# Mutating a minibinder against PqqD

The target was the bacterial pyrroloquinoline quinone biosynthesis peptide chaperone PqqD.

Target sequence: MPDTSATWRPRLASKARLRWDNVEKRHMLVFPEAALLLNETAAEILKLCDGERTVEEIVNTLAHQFVGTDRTLMAEEVMDLLTRIRTRGLLET

Starting binder: QKKKKKKKKRKLIKELIKELKELIKKLKEKGEEEGEEIKKMIYYLNIQLDYFEEADPDEYTIEELEEHLRNVRIIRANSGNNKSLRKFLDRFYQ

In silico complex, binder last:
Amino acid sequence: MPDTSATWRPRLASKARLRWDNVEKRHMLVFPEAALLLNETAAEILKLCDGERTVEEIVNTLAHQFVGTDRTLMAEEVMDLLTRIRTRGLLET
Amino acid sequence: QKKKKKKKKRKLIKELIKELKELIKKLKEKGEEEGEEIKKMIYYLNIQLDYFEEADPDEYTIEELEEHLRNVRIIRANSGNNKSLRKFLDRFYQ
């Protein structure tokens, strides 16, 4: 069954942790073998991935938070990030 | 069986912490001569160390822990080689 924005409730894997990088002055997602540097939008998306919100709810929250951002573009960015994170095994299944 | 696997994970995490600390110590001895690149490596190794000091063994597989331990040991064995250190930074910074 394909994931949809109305049914999928993403949760970060417990091995993946958000941290601040003082060298690059950006958030990073840290896991056993590496870290991913995150832009501001990516960091805010992952803060909301607690298993309690659908993708649609995440997009709505961020569209209100980042005034001037097209909701369709925000939804695209959220899905792109979540797909990449899931491919790395960094989301709960 | 489950208790035995958890004990092995704790042992691997302890060994990983030990290897990270020894690598950091070795690089600190070197890094005051080598400059920015070594300082960056030490910074990211401390992030890894903090990560594993907070680790819950139930969050990892034995294979994941063994793979990372092998990688740290390879880096430590080649820490006199700037090319090997560069490869570590490139892998960590994705």
């Amino acid at each position: 069954m394909p994931d949809t924005s109305a049914t999928w409730r993403p949760r970060l894997a417990s091995k993946a942790r958000l941290r601040w990088d003082n060298v690059e002055k950006r958030h990073m997602l840290v896991f056993p073998e590496a870290a991913l540097l995150l832009n501001e939008t990516a960091a805010e998306i992952l803060k909301l991935c607690d298993g309690e919100r659908t993708v649609e709810e995440i997009v709505n929250t961020l569209a209100h938070q980042f005034v001037g951002t097209d909701r369709t573009l925000m939804a695209e960015e959220v899905m792109d990030l979540l797909t990449r994170i899931r491919t790395r095994g960094l989301l709960e299944t | 069986q489950k208790k035995k696997k958890k004990k092995k994970k704790r042992k691997l995490i302890k060994e990983l912490i030990k290897e990270l600390k020894e690598l950091i110590k070795k690089l600190k001895e070197k890094g005051e001569e080598e400059g920015e690149e070594i300082k960056k490596m030490i910074y990211y190794l401390n992030i890894q160390l903090d990560y594993f000091e907070e680790a819950d063994p139930d969050e990892y597989t034995i294979e994941e822990l063994e793979e990372h331990l092998r990688n740290v040991r390879i880096i430590r064995a080649n820490s006199g080689n700037n090319k090997s250190l560069r490869k570590f930074l490139d892998r960590f910074y994705q």

All structures and binding effects described here were predicted by computation, not measured.

## 1. E54Y+F92T

E54Y+F92T was predicted to weaken binding, so the starting design remained the incumbent, the best so far. Binder Glu54 had formed a salt bridge with target Arg17, while binder Phe92 lay against target Ala34 and Ala35. The variant could not be placed reliably on the target. Losing either the charge or the aromatic surface could have been responsible.

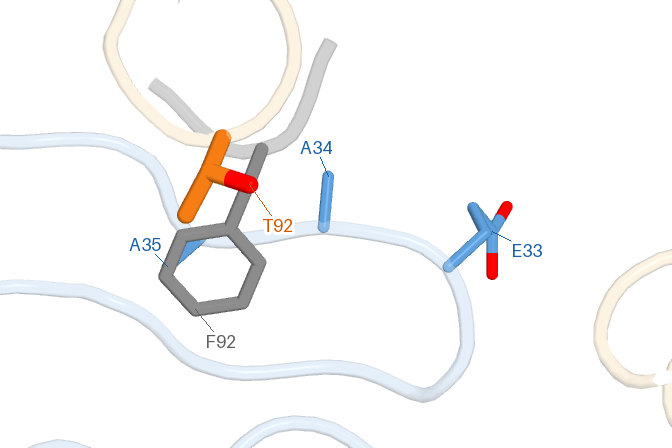
F92T near target Glu33, Ala34 and Ala35, with the old side chain gray, the new one orange and target residues blue. Only one of the repeated predictions is pictured each time, with dashes for its possible hydrogen bonds; the text follows the consensus of the predictions, so the two can differ.

## 2. A55M+R91F

Predicted binding was reduced by A55M+R91F, and the pair was dropped. Binder Ala55 had only grazed target Arg17, as binder Arg91 had target Ala34. With the hydrophobic replacements, no dependable arrangement of the complex emerged. Such faint original contacts did not explain the loss.

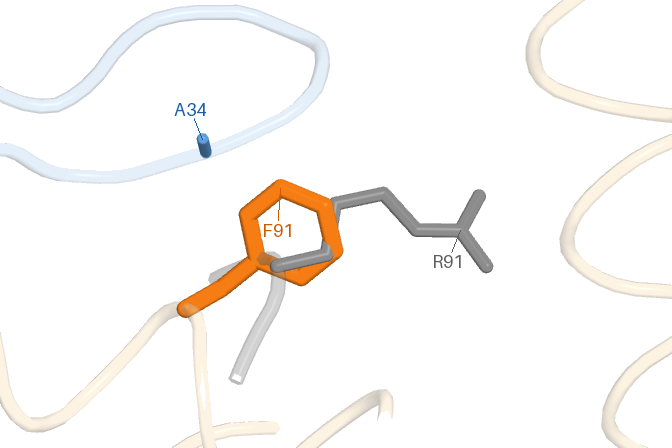
R91F beside target Ala34, with the variant overlaid on the earlier design's pose.

## 3. Y43I+Q48F

The Y43I+Q48F variant was less likely to bind, by the model, and was set aside. Binder Tyr43 had hydrogen-bonded to target Asp21 and the backbone of Asn22, which an isoleucine side chain cannot do. Binder Gln48 had skimmed the target from Val30 to Ala34, where a rigid ring may have fitted poorly. The new binding geometry was uncertain.

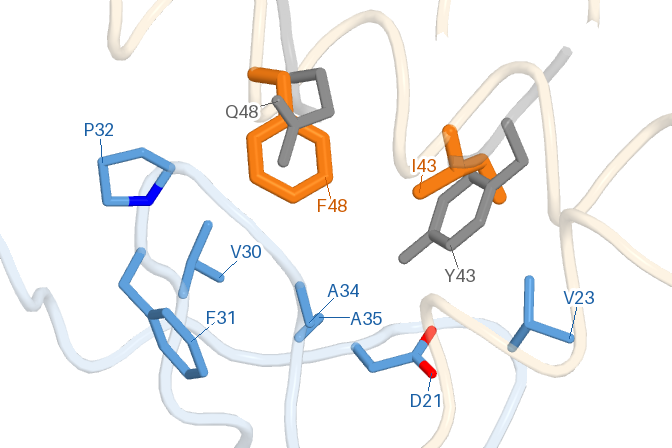
Y43I+Q48F with target residues including Asp21, Val23, Val30 and Pro32.

## 4. F52Y+E59D

With F52Y+E59D, predicted affinity increased greatly, and this variant became the incumbent. In a binder loop, the shorter Asp59 gave up a salt bridge with target Arg17, instead hydrogen-bonding to Ser14 and resting against Lys15. On the binder's second helix, Tyr52 touched target Pro32 more lightly than phenylalanine had.

Elsewhere, binder Gln48 and Asn71 gained hydrogen bonds to target Glu33, while binder Lys40 and Tyr44 let go of target Glu24 and Asp21. The binder may have settled more closely around the target's loops, but neither mutation could be credited alone.

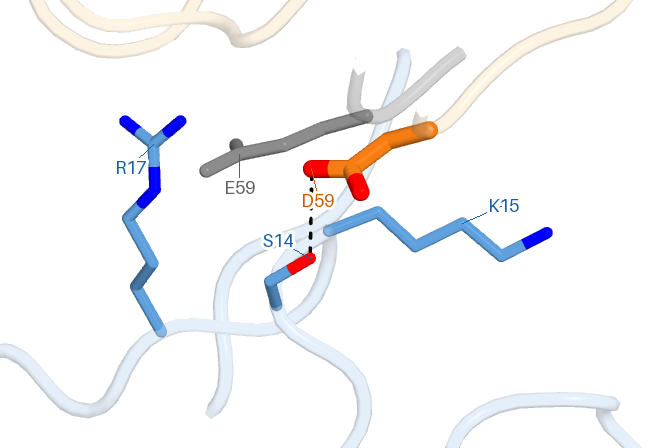
E59D with target Ser14, Lys15 and Arg17.

## 5. Y43H

Y43H was expected to help and was carried forward. On the binder's second helix, His43 kept the hydrogen bond to target Asp21 and the contact with Val23. It lost the bond to the target's Asn22 backbone but now nestled against Asp21. A smaller ring that could still donate a hydrogen bond apparently suited this acidic spot.

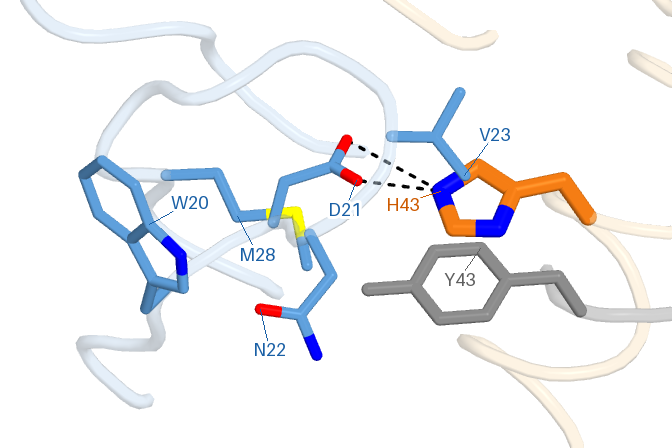
Y43H among target Trp20, Asp21, Asn22, Val23 and Met28.

## 6. Q48V+A55V+H68L+Y93M

Predicted affinity decreased sharply with Q48V+A55V+H68L+Y93M, leaving the incumbent in place. The mutations removed side chains that had made hydrogen bonds: binder Gln48 to the target backbone at Phe31 and Glu33, and binder Tyr93 to target Asp21. Binder His68 had leaned on target Pro32 and Glu33, while binder Ala55 was peripheral. Without a trustworthy structure, the cause stayed unresolved.

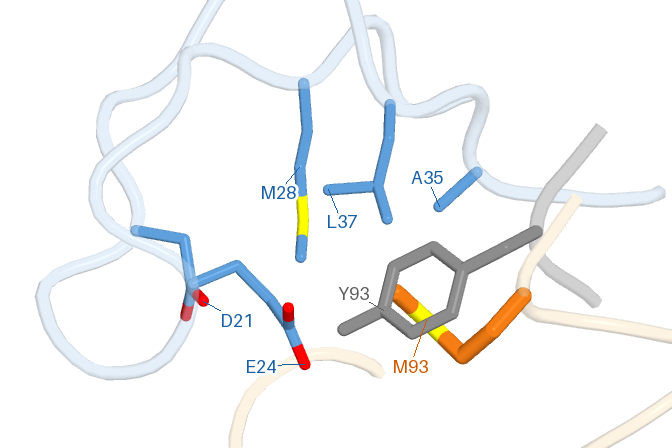
Y93M with target Asp21, Glu24, Met28, Ala35 and Leu37.

## 7. Y44Q+Y93M

Y44Q+Y93M was predicted to strengthen binding, giving a new incumbent. In the binder's tail, Met93 lost tyrosine's contacts with target Asp21 and Glu24 but stayed against Ala35 and Leu37, a plausible home for a flexible, nonpolar side chain. Binder position 44 had no lasting target contact before or after. The salt bridge with target Arg19 also passed from binder Asp50 to Glu54, so the gain had no single clear source.

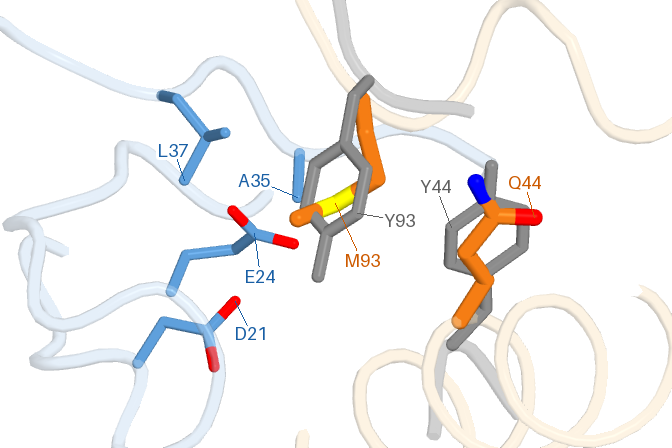
Y44Q+Y93M with target Asp21, Glu24, Ala35 and Leu37.

## 8. K40R

Predicted binding was essentially unchanged by K40R, and the incumbent kept its lysine. Neither side chain engaged the target steadily from this spot on the binder's second helix. The salt bridge between binder Glu64 and target Lys15 disappeared, suggesting that it contributed little.

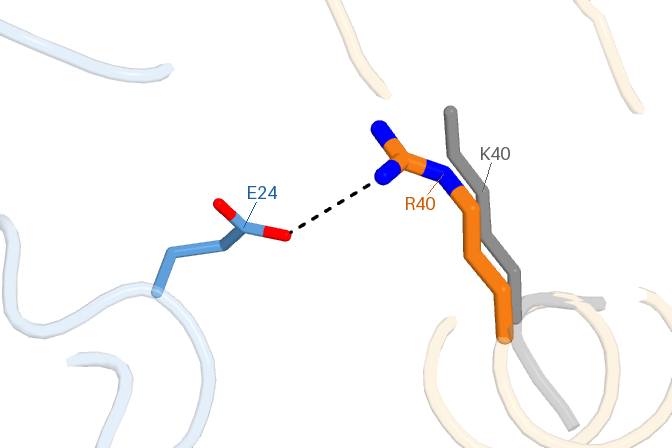
K40R shown with target Glu24.

## 9. Q48M+F92M

Q48M+F92M was expected to hurt badly and was not kept. Binder Met48 could not reproduce glutamine's hydrogen bonds to the target backbone at Phe31, Glu33 and Ala34. Binder Met92 retained the main-chain hydrogen bond with target Ala35 and touched Glu33 and Ala34. The penalty could have come from the missing amide, the missing aromatic ring or both.

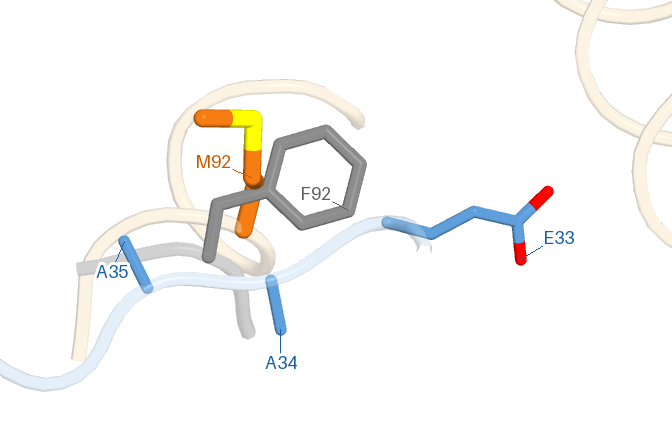
F92M beside target Glu33, Ala34 and Ala35.

## 10. A55E+E64D

By the model, A55E+E64D made the design much less likely to bind, and the incumbent stood. On the binder's third helix, Asp64 lost the salt bridge to target Lys15 and sat against Pro32, close to Glu33, where like charges may have repelled. Binder Glu55 found no stable partner. Binder Gln48 also lost its bonds to target Glu33 and Ala34, although binder Asp59 gained a salt bridge with target Arg17.

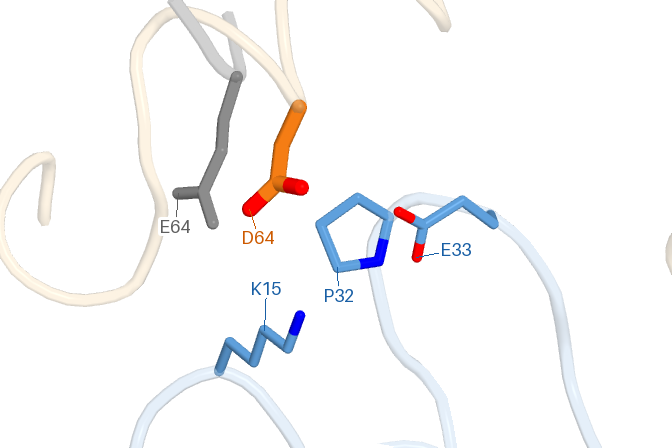
E64D with target Lys15, Pro32 and Glu33.

## 11. E54W+M93F

E54W+M93F greatly reduced predicted binding and was discarded. Binder Glu54 had paired with target Arg17 and Arg19, whereas the uncharged tryptophan merely brushed Arg17. Binder Phe93 lost methionine's seat on target Ala35 and Leu37. Both bulky replacements thus gave up contacts, and a restored salt bridge from binder Asp50 to target Arg19 evidently did not compensate.

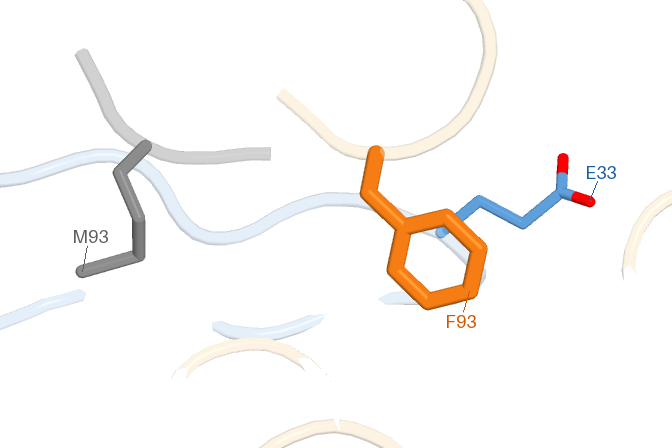
M93F near target Glu33, with the old binder overlaid on the new pose.

## 12. H43I+N71K

H43I+N71K was predicted to weaken binding severely, so neither mutation was retained. Binder His43 and Asn71 had hydrogen-bonded to target Asp21 and Glu33, respectively. Lysine might in principle have paired with that glutamate, but no credible complex formed in the model. As in variant 3, isoleucine removed a partner for target Asp21, a possible shared cause.

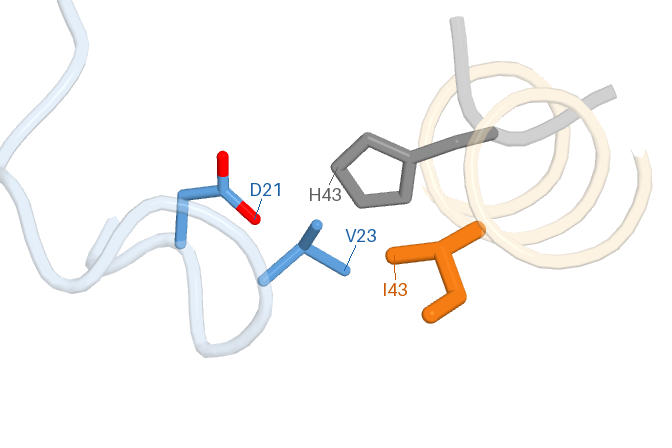
H43I with target Asp21 and Val23.

## 13. H68L

Predicted affinity decreased with H68L alone, and histidine stayed. Binder Leu68 still lay against target Pro32 and Glu33, but nearby hydrogen bonds shifted. Binder Gln48 and Tyr52 now bonded to the target's Pro32 backbone, and Gln48 released target Glu33 and Ala34. A polar ring may have suited this partly charged loop better than a hydrocarbon did.

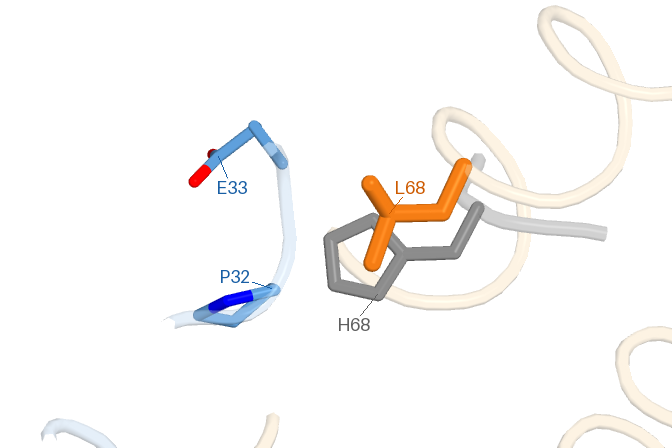
H68L beside target Pro32 and Glu33.

## 14. I47F+F92M

The I47F+F92M variant was far less likely to bind, by the model, and went no further. Binder Ile47 had covered a hydrophobic patch formed by target Met28 and Val30, where phenylalanine may have been too large. However, the variant's placement was unreliable, and it also lacked the ring of binder Phe92, so crowding remained a guess.

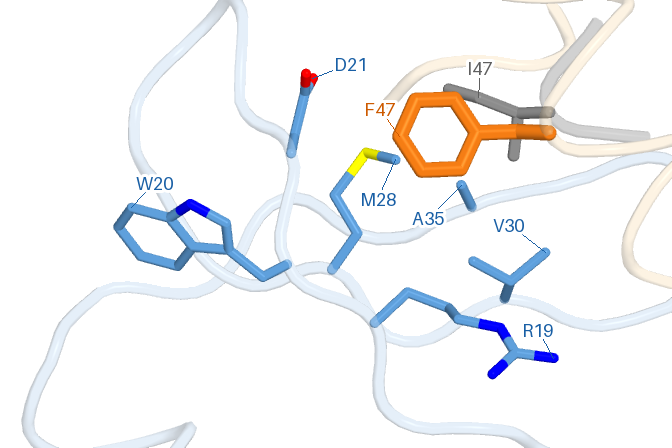
I47F among target residues including Arg19, Asp21, Met28 and Val30.

## 15. Q48K+R91Y

Q48K+R91Y was expected to hurt substantially and was rejected. Binder Lys48 hydrogen-bonded to the target backbone at Phe31 and Pro32 but, despite its charge, made no salt bridge with Glu33. Binder His68 and Asn71 lost hold of that glutamate too, and binder Tyr91 made no persistent contact. The long lysine may have disturbed the fit around this target loop.

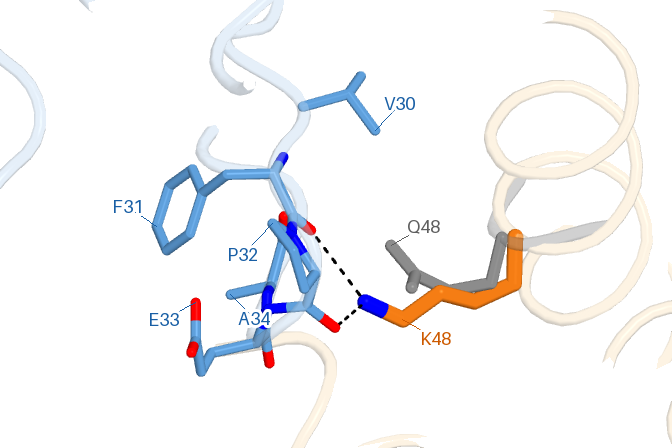
Q48K along the target stretch from Val30 to Ala34.

## 16. Y51D+D59F+N71T+R91I

Predicted binding was strongly reduced by Y51D+D59F+N71T+R91I, which left the incumbent untouched. Binder Tyr51 had fitted among target Lys15, Arg17, Val30, Phe31 and Pro32 while hydrogen-bonding to the Lys15 backbone. A small, charged aspartate was unlikely to fill that role. The hydrogen-bonding binder residues Asp59 and Asn71 changed too, along with the peripheral Arg91, and no clear binding mode emerged to separate their effects.

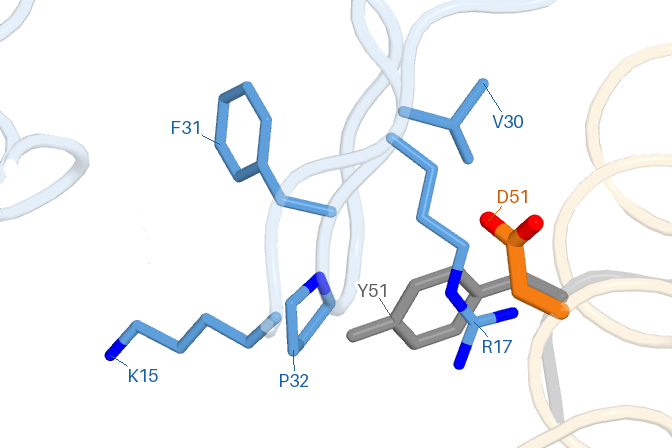
Y51D with target Lys15, Arg17, Val30, Phe31 and Pro32, with the variant overlaid on the earlier design's pose.

## 17. Q48V+A55V+N71R+V72Y

Q48V+A55V+N71R+V72Y improved predicted binding and became the incumbent. Binder Val48 gave up glutamine's bonds to the target backbone, and binder Arg71 lost the bond to target Glu33, only skimming Pro32. Binder Val55 remained at the fringe of target Arg17, and binder position 72 still made no sustained contact.

Binder Phe92 regained packing against target Ala35, but the contacts did not readily explain the gain. The result did suggest that the hydrogen bonds of binder Gln48 and Asn71 were dispensable in this combination.

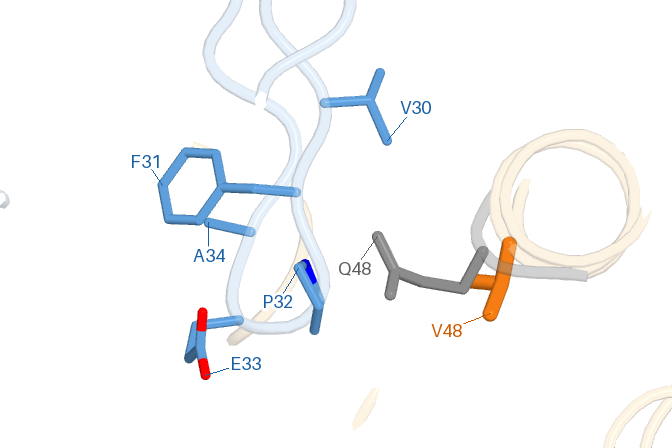
Q48V along the target stretch from Val30 to Ala34.

## 18. D59F+F92N

With D59F+F92N, predicted affinity decreased steeply, and both mutations were dropped. A phenylalanine side chain could not replace the hydrogen bond from binder Asp59 to target Ser14. Asparagine, in turn, lacked the broad face that binder Phe92 had presented to target Glu33, Ala34 and Ala35. Either loss could have mattered, but the modelled complex was too uncertain to tell.

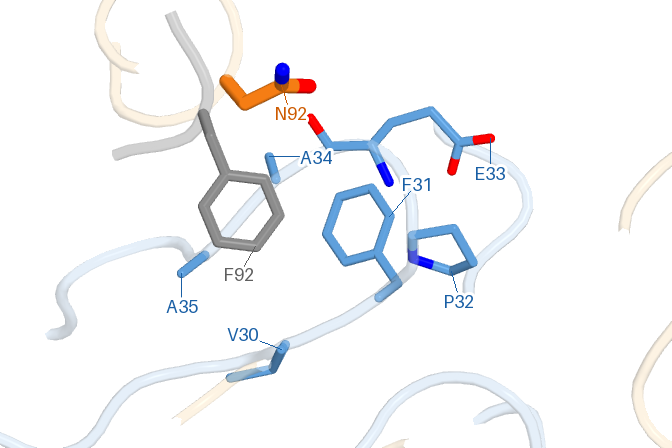
F92N near target Val30 through Ala35, with the variant overlaid on the earlier design's pose.

## 19. Y52H+H68M+R71E+F92P

Y52H+H68M+R71E+F92P was predicted to weaken binding greatly and was not adopted. Binder His68 had rested on target Pro32, with binder Tyr52 and Arg71 in glancing contact. Proline has neither an aromatic ring nor a backbone NH, so at binder position 92 it may have disrupted both packing and main-chain pairing with target Ala35. The variant had no well-defined position on the target.

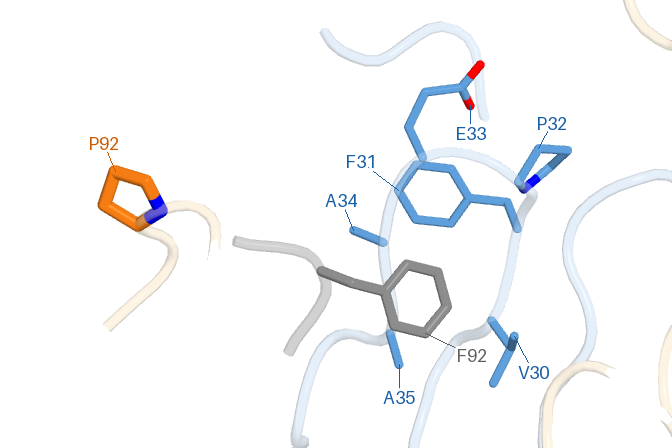
F92P near target Val30 through Ala35, with the variant overlaid on the earlier design's pose.

## The resulting design

Variant 17 was the best overall, with predicted binding greatly improved over the start. It carried Y43H+Y44Q+Q48V+F52Y+A55V+E59D+N71R+V72Y+Y93M.

Final binder: QKKKKKKKKRKLIKELIKELKELIKKLKEKGEEEGEEIKKMIHQLNIVLDYYEEVDPDDYTIEELEEHLRRYRIIRANSGNNKSLRKFLDRFMQ

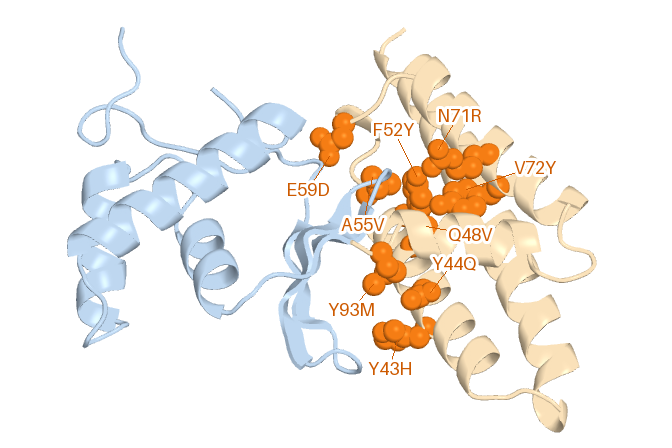
The final complex, with the target pale blue, the binder pale orange and side chains that differ from the start as orange spheres.

## What PqqD wants from a binder

The predictions favored a hydrophobic center with polar edges. Binder Ile47 covered target Met28 and Val30, while binder Tyr51 reached between target Lys15, Arg17 and the Val30 to Pro32 segment. Acidic binder residues Asp50 and Glu54 met target Arg19 and Arg17, and the short binder Asp59 hydrogen-bonded to target Ser14.

At the binder's end, Phe92 and Gln94 paired with the backbone of target Ala35, Gln94 also bonded to target Arg88, and nonpolar Met93 lay against target Met28 and Ala35. Every variant that replaced binder Phe92 had reduced predicted binding, although none changed it alone.

The cleanest evidence, from single mutations, favored histidine over tyrosine at binder position 43, beside target Asp21, and over leucine at binder position 68, beside target Pro32. More tentatively, the predictions favored keeping aromatic rings at binder positions 51 and 92 and acids at 54 and 59, while avoiding extra bulk at 47, isoleucine at 43, phenylalanine, methionine or lysine at 48, and negative charge close to target Glu33.